# Editing a nanobody against YfdD

The target is YfdD, a UPF0223 family protein from Bacilli. Its binding site combines an extended loop near the N-terminus, the helix that follows, and part of a later helix.

Target sequence: MKENYNYPLDLSWSTTEMTEVLSFFNQVEKFYESKVEKEVFLESYNAFKKIVPSKMQEKQLGRDFELSSGYSLYHAVKEVKASGKRFVSADKA

Starting nanobody: QLQLVESGGGLVQAGGSMRLSCAASRNIADYIVGWHRQAPGKQRELVAKIDGGDPEYADSVKGRFTISRDNTKNTVYLQMNSLKVEDTAVYYCAAQLKSRFNAYWGQGTQVTVSS

Predicted complex (target, then binder):
Amino acid sequence: MKENYNYPLDLSWSTTEMTEVLSFFNQVEKFYESKVEKEVFLESYNAFKKIVPSKMQEKQLGRDFELSSGYSLYHAVKEVKASGKRFVSADKA
Amino acid sequence: QLQLVESGGGLVQAGGSMRLSCAASRNIADYIVGWHRQAPGKQRELVAKIDGGDPEYADSVKGRFTISRDNTKNTVYLQMNSLKVEDTAVYYCAAQLKSRFNAYWGQGTQVTVSS
Repeated sequence: MKENYNYPLDLSWSTTEMTEVLSFFNQVEKFYESKVEKEVFLESYNAFKKIVPSKMQEKQLGRDFELSSGYSLYHAVKEVKASGKRFVSADKA
Repeated sequence: QLQLVESGGGLVQAGGSMRLSCAASRNIADYIVGWHRQAPGKQRELVAKIDGGDPEYADSVKGRFTISRDNTKNTVYLQMNSLKVEDTAVYYCAAQLKSRFNAYWGQGTQVTVSS
């Protein structure tokens, strides 16, 4: 489905940095909407962390992204890290 | 609150030109401003941004697209020349005050390039 919500981006990032952050947000979206491959997801998260190393900034971006999209960065990362499976998706209620 | 409204999108033939506008609800001289686009089924990508007088472009649009702004009109422009079918996307204007975390976004304007 086409996304119609705002991404919490910092326009001062380089073109490469912005692309990597958007790639991680896309991995979180796939986690909720379909599934992700654990290794690919964590690689994109690690790239994101190099750009946003401050835990405070990461939490703020996560809050803003969840307000706009409904998707939790924290929950997605936690579930993917904890899974023993190659492919991971959001749990069904 | 900053509001951004894009306009100028529509249908254009490949090889043609189109100019997008983004009207801001207040002065944006101290903002970083930019354009992003998203094609169906694809990740949103940076097209161009400008911080003061220093424009930056995605490699896919260098030489074809020009970002500019008119601070007297609080407006940001994207001049798109030599358009390709691959440029078909919704184009979003963004603006961010330099000392802040998050950008403001417009609602987007559709650009469709036909062969």

All structures and binding outcomes here are computed, so experiments might show something different. Numbering runs sequentially along each chain instead of following an antibody scheme.

At the start, binder Ile32, Ala94, Gln96 and Ala103 gather around target Leu11. Binder Lys49 and Trp105 hydrogen-bond to the target loop's backbone, while framework Leu46 rests against target Thr15 and Met18. Each mutant edits the current lead, meaning the best nanobody so far.

## 1. A94I+Q96R

How is A94I+Q96R expected to bind relative to the starting design?

Result: Likely worse, so the start remains the current lead.

In the binder's CDR3, Ala94 and Gln96 both touch target Leu11, and Gln96 hydrogen-bonds to target Asp10 and the Leu11 backbone. The mutant cannot be placed reliably, so crowding by the larger side chains is only an inference.

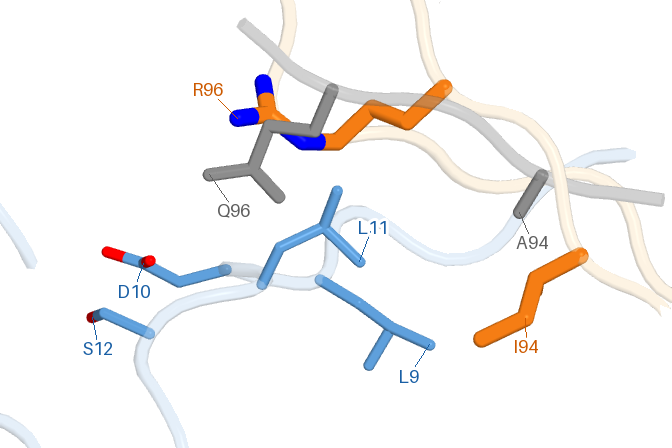
A94I and Q96R near target Asp10 and Leu11, with old side chains gray, new ones orange and target residues blue. The close-ups each come from a single predicted structure, whose polar contacts are dashed; only those that persist from model to model count as bonds in the text.

## 2. I32F+R100W

True or false: I32F+R100W and the current lead bind about equally?

Result: False; predicted binding is worse.

Binder Ile32, in CDR1, sits against target Leu11 and Ser12, while Arg100, in CDR3, only grazes target Asp10. Aromatic rings may fit poorly here, but no dependable pose shows how.

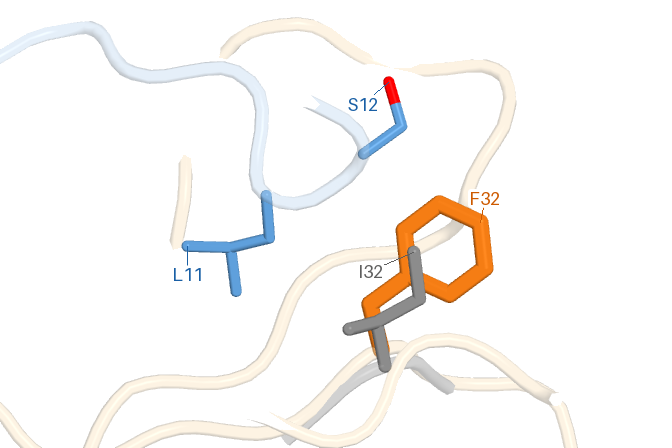
I32F beside target Leu11 and Ser12.

## 3. Q96N+F101T

Does Q96N+F101T bind more tightly than the current lead?

Result: Yes, it is predicted to, and both edits carry forward.

The shorter Asn96 gives up target Asp10 but hydrogen-bonds to the backbone of target Leu9 as well as Leu11. Where binder Phe101 leaned on target Gln57, Thr101 meets Leu9, Asp10 and Leu61. Smaller side chains may let CDR3 settle along the target loop, offsetting a lost bond from binder Gln43 to target Thr19.

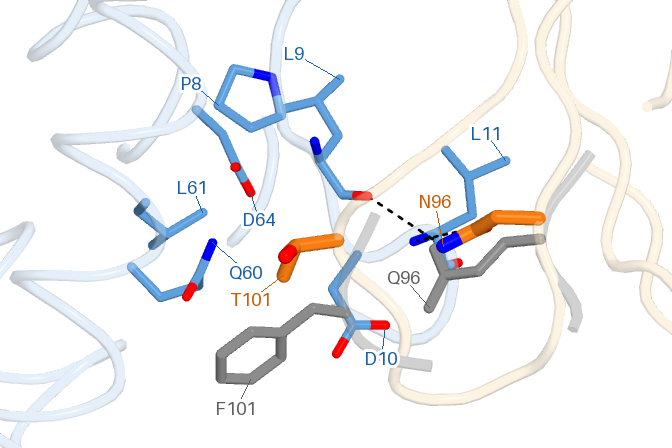
Q96N and F101T among target Leu9, Asp10, Leu11 and Leu61.

## 4. K49T+T101L

If the budget covers only improved binders, does K49T+T101L qualify?

Result: It doesn't; predicted binding falls sharply.

Binder Lys49, in CDR2, hydrogen-bonds to the backbone of target Leu11 and Trp13, a reach threonine probably lacks. Leucine also replaces the small, polar Thr101 beside target Leu9. With no trustworthy pose, either edit could be responsible.

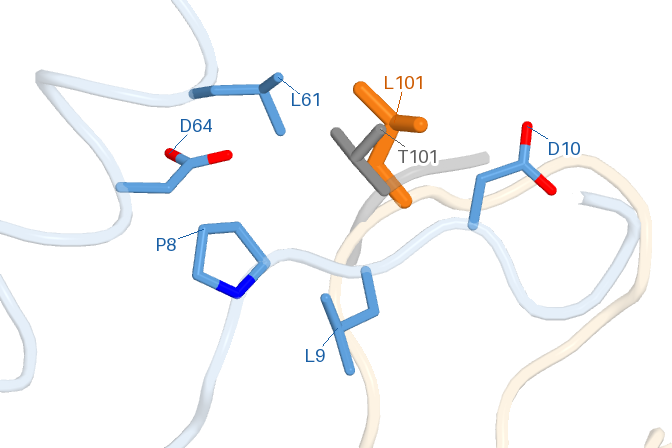
T101L near target Leu9, Asp10 and Leu61.

## 5. I32L+N96Y

What is the expected effect of I32L+N96Y?

Result: Binding is likely far weaker than the current lead's.

Both original binder residues touch target Leu11. Leucine moves a branch point, and tyrosine puts a large ring where asparagine bonded to the target backbone. That could spoil a close fit, though the mutant's placement is uncertain.

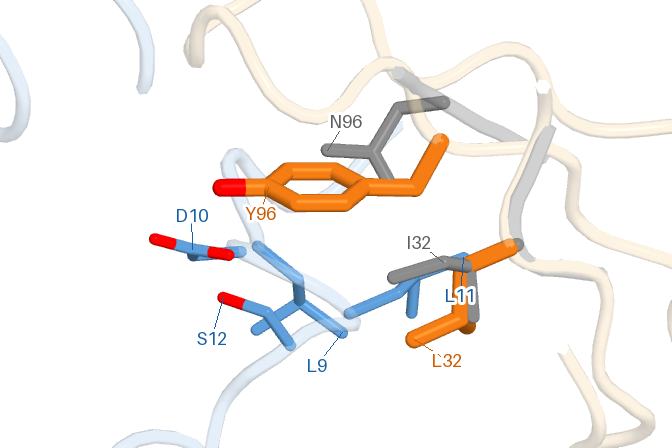
I32L and N96Y laid onto the earlier design's pose, beside target Leu9 through Ser12.

## 6. K98R+S99R

K98R+S99R binds about as well as the current lead: true or false?

Result: False; it is predicted to bind better and becomes the current lead.

In CDR3, Arg98 loses lysine's faint contact with target Ser12, and Arg99 brushes target Asp10 and Ser12 just as serine did. Binder Asn96 also loses its bonds to the target backbone. These contacts don't explain the gain, although extra positive charge near the acidic Asp10 might help.

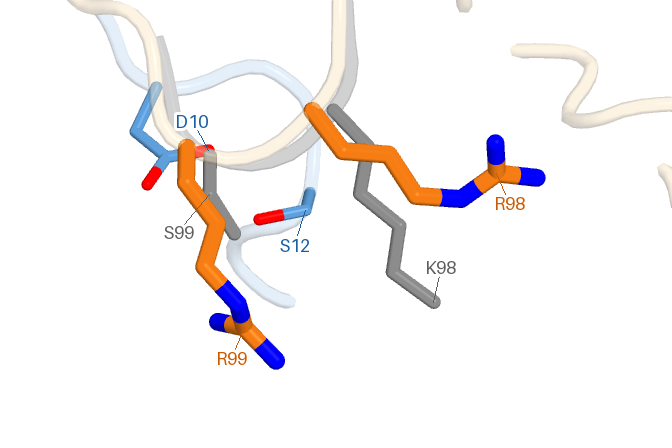
K98R and S99R near target Asp10 and Ser12.

## 7. G34H+N102L

Does G34H+N102L hold the target more tightly than the current lead?

Result: No, far less tightly in the prediction.

Binder Gly34, in CDR1, lies just within reach of target Leu11, while Asn102, in CDR3, has no steady partner. No reliable complex emerges; histidine may need more room than glycine leaves.

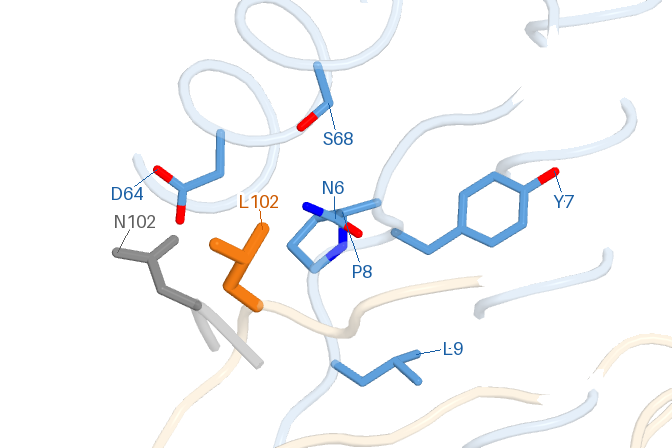
N102L near target Tyr7, Pro8, Leu9 and Asp64.

## 8. G34M+E56L

Does G34M+E56L qualify as an improvement worth paying for?

Result: It doesn't; expected binding drops steeply.

Binder Glu56, in CDR2, lies against target Thr15 and hydrogen-bonds to its backbone, a bond leucine's side chain cannot make. Methionine adds bulk near target Leu11. Either could hurt, but the pose is too uncertain to tell.

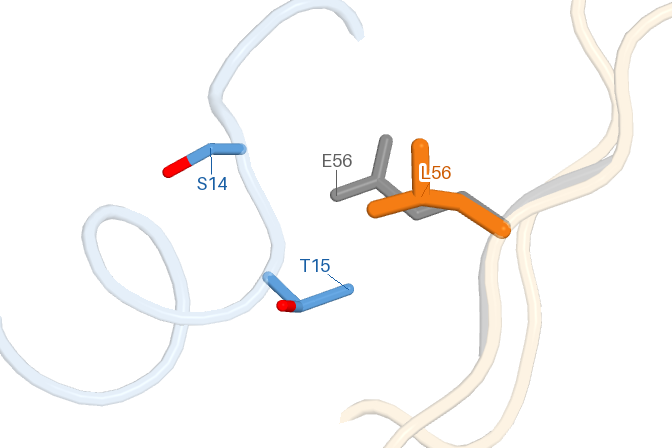
E56L laid onto the earlier design's pose, beside target Ser14 and Thr15.

## 9. R100L+T101L

How should R100L+T101L compare with the current lead?

Result: Predicted binding is weaker.

In the current lead, Thr101 touches target Pro8, Leu9, Asp10 and Leu61 and hydrogen-bonds to Asp64. Leu101 keeps a backbone bond to target Leu9 but rests only on Gln57 and Leu61, without the Asp64 bond. Binder position 100 stays peripheral, so lost packing along the target loop is a plausible cause.

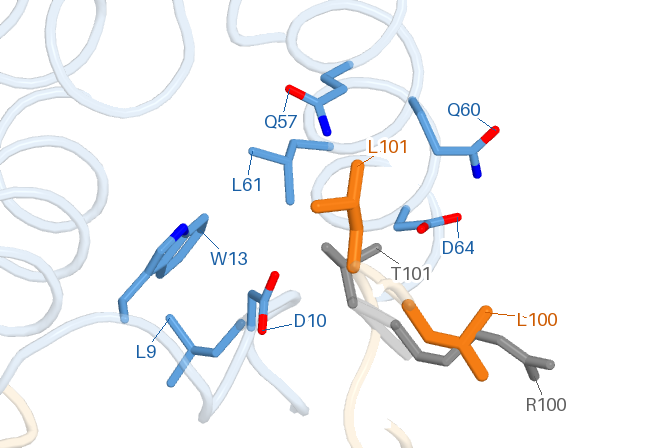
R100L and T101L near target Leu9, Asp10, Gln57 and Leu61.

## 10. E56D+Y57L

True or false: E56D+Y57L leaves binding about where it is?

Result: False; modelled binding is worse.

Binder Asp56 still touches target Thr15 but loses the hydrogen bond to its backbone, perhaps because aspartate is one carbon shorter than glutamate. Neighbouring position 57 only skims that threonine before and after, though its edit may matter too.

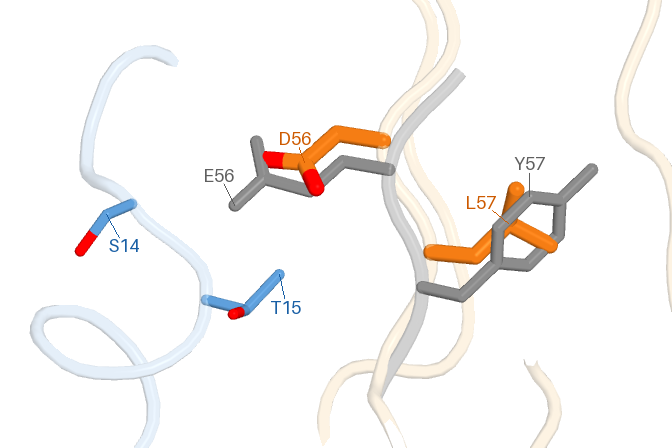
E56D and Y57L beside target Ser14 and Thr15.

## 11. I32V+R100M

Is I32V+R100M a tighter binder than the current lead?

Result: No, it is predicted to be much weaker.

Valine trims a carbon from the binder side chain that meets target Leu11 and Ser12, and methionine removes a positive charge near target Asp10. Without a credible pose, both remain possible causes.

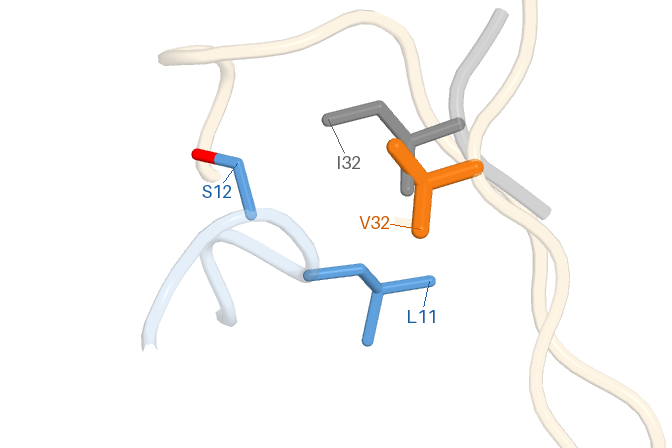
I32V beside target Leu11 and Ser12.

## 12. A58Y+R100H

If only gains make the cut, does A58Y+R100H?

Result: It doesn't; computed binding goes down.

Binder position 58, in CDR2, stays in glancing contact with target Thr15, and His100 only brushes target Leu9 and Asp10. Next door, binder Thr101 loses its contact with target Pro8 and its bond to Asp64, suggesting an indirect effect on CDR3.

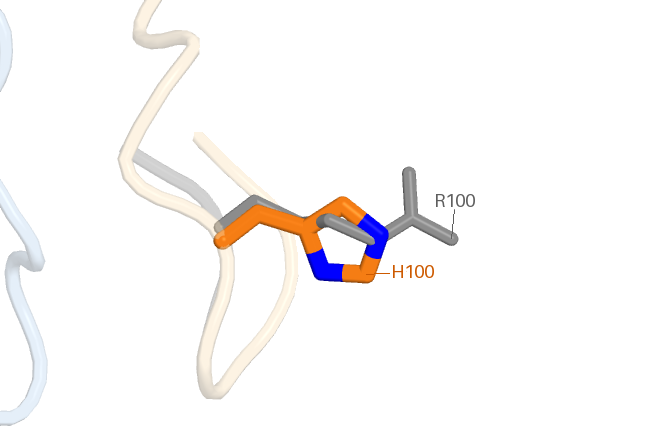
R100H, with no target residue close enough to draw.

## 13. E56L+R99S

What binding outcome is expected for E56L+R99S?

Result: Likely much worse than the current lead.

Leucine again removes the binder carboxylate that bonds to target Thr15, while position 99 returns to serine near target Asp10. No convincing pose is found. Both mutants containing E56L fare badly, which casts suspicion on it without isolating it.

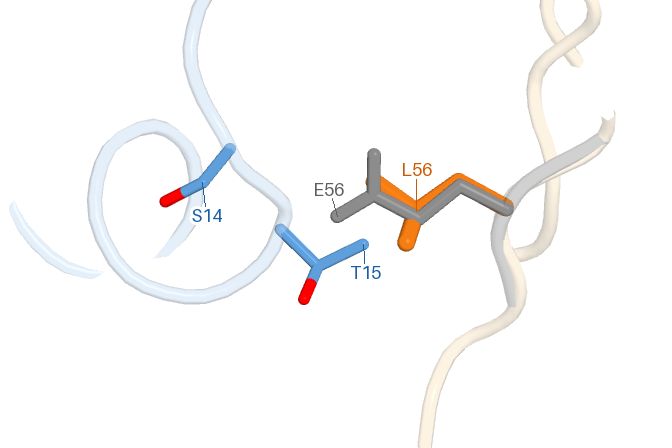
E56L superimposed on the earlier design's pose, near target Ser14 and Thr15.

## 14. A58E+R100Y

A58E+R100Y and the current lead bind about equally: true or false?

Result: False; the mutant is predicted to bind worse.

Binder Glu58 finds no steady partner, and Tyr100 hardly reaches the target. Framework Tyr92 gains a hydrogen bond to target Asn4, but binder Thr101 loses its packing against target Pro8 and Leu9 and its bond to Asp64. Those losses may outweigh the gain.

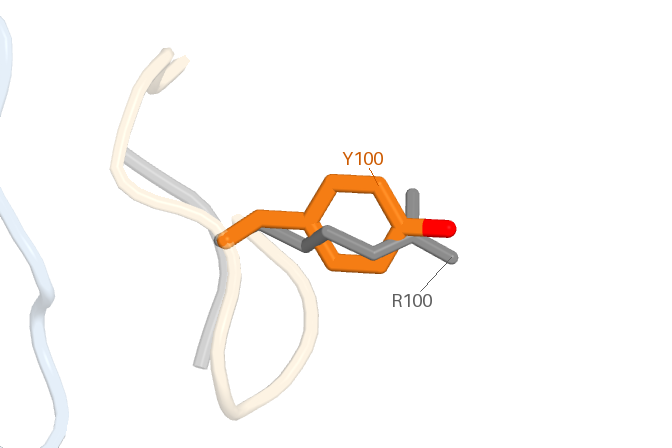
R100Y, with no target residue near enough to show.

## 15. I32Y+A103D

Does I32Y+A103D tighten binding?

Result: No, predicted binding is far looser.

Tyrosine enlarges the binder side chain facing target Leu11 and Ser12. In CDR3, aspartate puts a charge where Ala103 lightly touched target Tyr7 and Leu9, a potentially costly setting for a carboxylate. The mutant's position is unresolved, so both explanations are tentative.

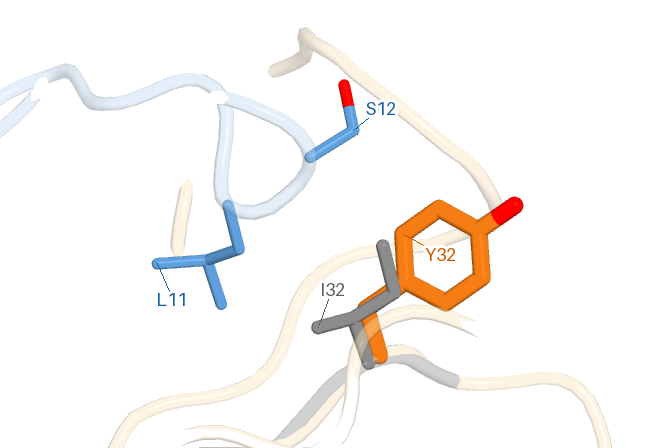
I32Y laid onto the earlier design's pose, beside target Leu11 and Ser12.

## 16. T101L+N102Y

Would T101L+N102Y earn a place in a budget reserved for better binders?

Result: It wouldn't; expected binding falls a long way.

Binder Thr101 again gives up its compact shape and hydroxyl between target Leu9 and Asp64, while the largely unengaged Asn102 becomes a bulky aromatic. There is no secure pose to inspect, but every mutant containing T101L has lost ground, suggesting leucine suits this spot poorly.

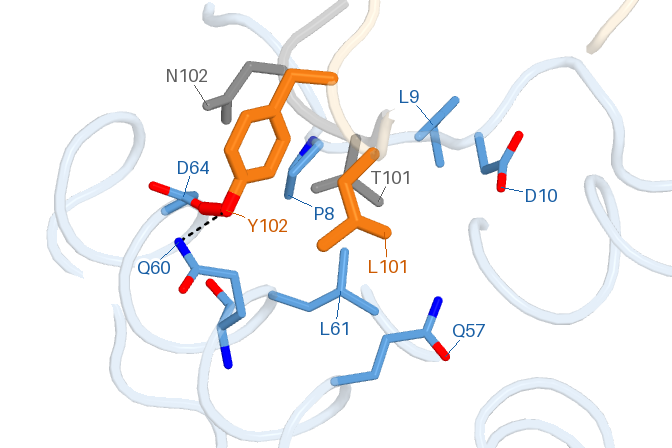
T101L and N102Y near target Pro8, Leu9, Leu61 and Asp64.

## 17. N96G+R100S

How is N96G+R100S expected to fare against the current lead?

Result: Predicted binding is greatly improved, and both edits carry forward.

Binder Gly96 retains only a trace of asparagine's contact with target Leu11, and Ser100 stays at the margin. Elsewhere, binder Arg98 now rests on target Ser12 and Thr101 reaches target Trp13, although hydrogen bonds from Lys49 to target Ser12 and from Thr101 to target Asp64 disappear. Less bulk and more flexibility may let CDR3 seat better, but neither edit can take sole credit.

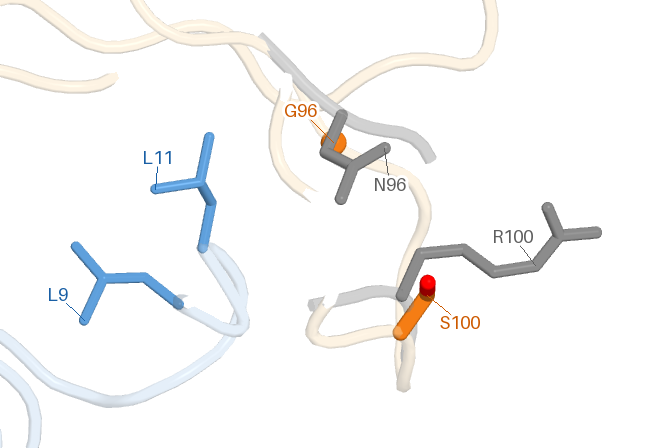
N96G and R100S near target Leu9 and Leu11.

## 18. G34Q+S100R

True or false: G34Q+S100R roughly matches the current lead?

Result: False; computed binding is worse.

Binder Gln34 turns glycine's faint contact with target Leu11 into packing and a backbone hydrogen bond, and binder Ala103 also meets that leucine. The restored Arg100 stays peripheral. However, binder Thr101 loses target Trp13, and Trp105 stops packing against target Tyr7. New contacts in one place may cost more useful ones elsewhere.

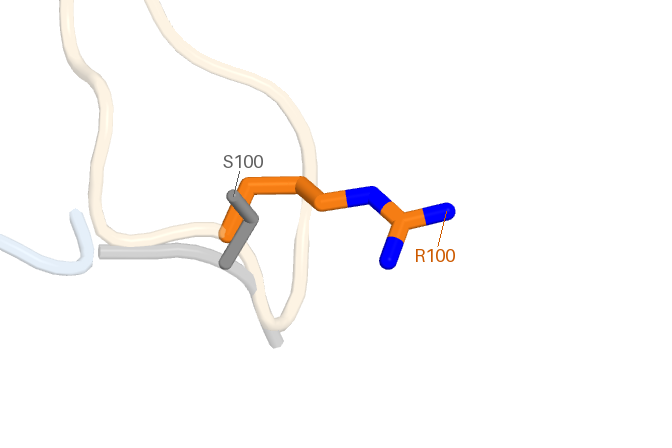
S100R, with no target residue within drawing distance.

## 19. K49Y+R98L

Does K49Y+R98L bind more tightly than the current lead?

Result: No, it is predicted to bind far less tightly.

Tyrosine is unlikely to reproduce the bonds from binder Lys49 to the backbone of target Leu11 and Trp13, and leucine replaces the Arg98 that rests on target Ser12. The mutant has no reliable placement, as with the earlier Lys49 replacement.

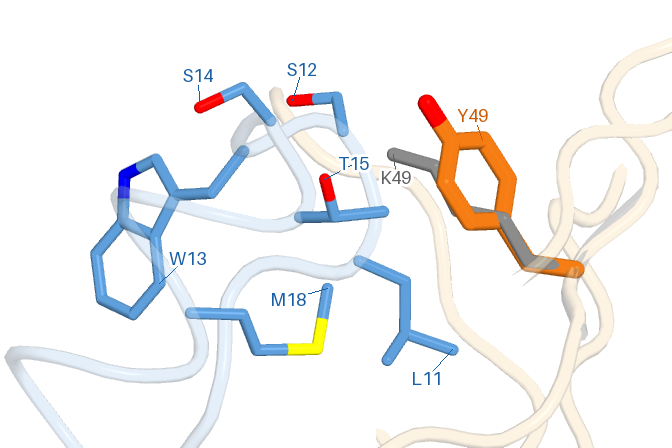
K49Y laid onto the earlier design's pose, near target Leu11, Trp13, Thr15 and Met18.

## The final design

The best design is mutant 17, predicted to bind far better than the start, with moderate confidence in its modelled interface. It carries Q96G+K98R+S99R+R100S+F101T, all in CDR3, accumulated through mutants 3, 6 and 17.

Final sequence: QLQLVESGGGLVQAGGSMRLSCAASRNIADYIVGWHRQAPGKQRELVAKIDGGDPEYADSVKGRFTISRDNTKNTVYLQMNSLKVEDTAVYYCAAGLRRSTNAYWGQGTQVTVSS

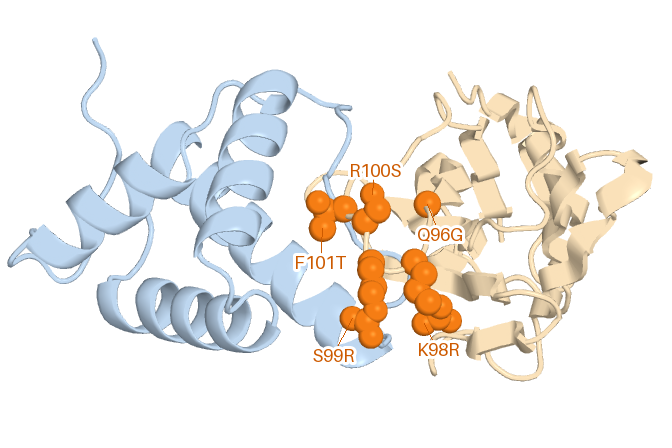
The final complex, with the target pale blue, the binder pale orange and side chains that differ from the start as orange spheres.

## What YfdD wants from a binder

The predictions favor a binder that follows the target's N-terminal loop closely and hydrogen-bonds to its backbone. Because edits came in pairs, preferences at single positions are inferences.

On the binder, the favored anchors are a branched, hydrophobic Ile32 against target Leu11 and Ser12, a long, positive Lys49 reaching the backbone of target Leu11 and Trp13, and a Glu56 long enough to bond to target Thr15. The unedited framework contributes too, with Leu46 on target Thr15 and Met18 and aromatic Trp105 along target Asn6, Tyr7 and Leu9.

In CDR3, the predictions favor small residues at 96 and 100, arginines at 98 and 99, and a compact Thr101 among target Leu9, Asp10, Trp13 and Leu61. They disfavor bulk at binder positions 34 and 96, leucine at 56 or 101, and every tested replacement of Ile32 or Lys49. Overall fit along the target loop appears to matter more than any one added hydrogen bond.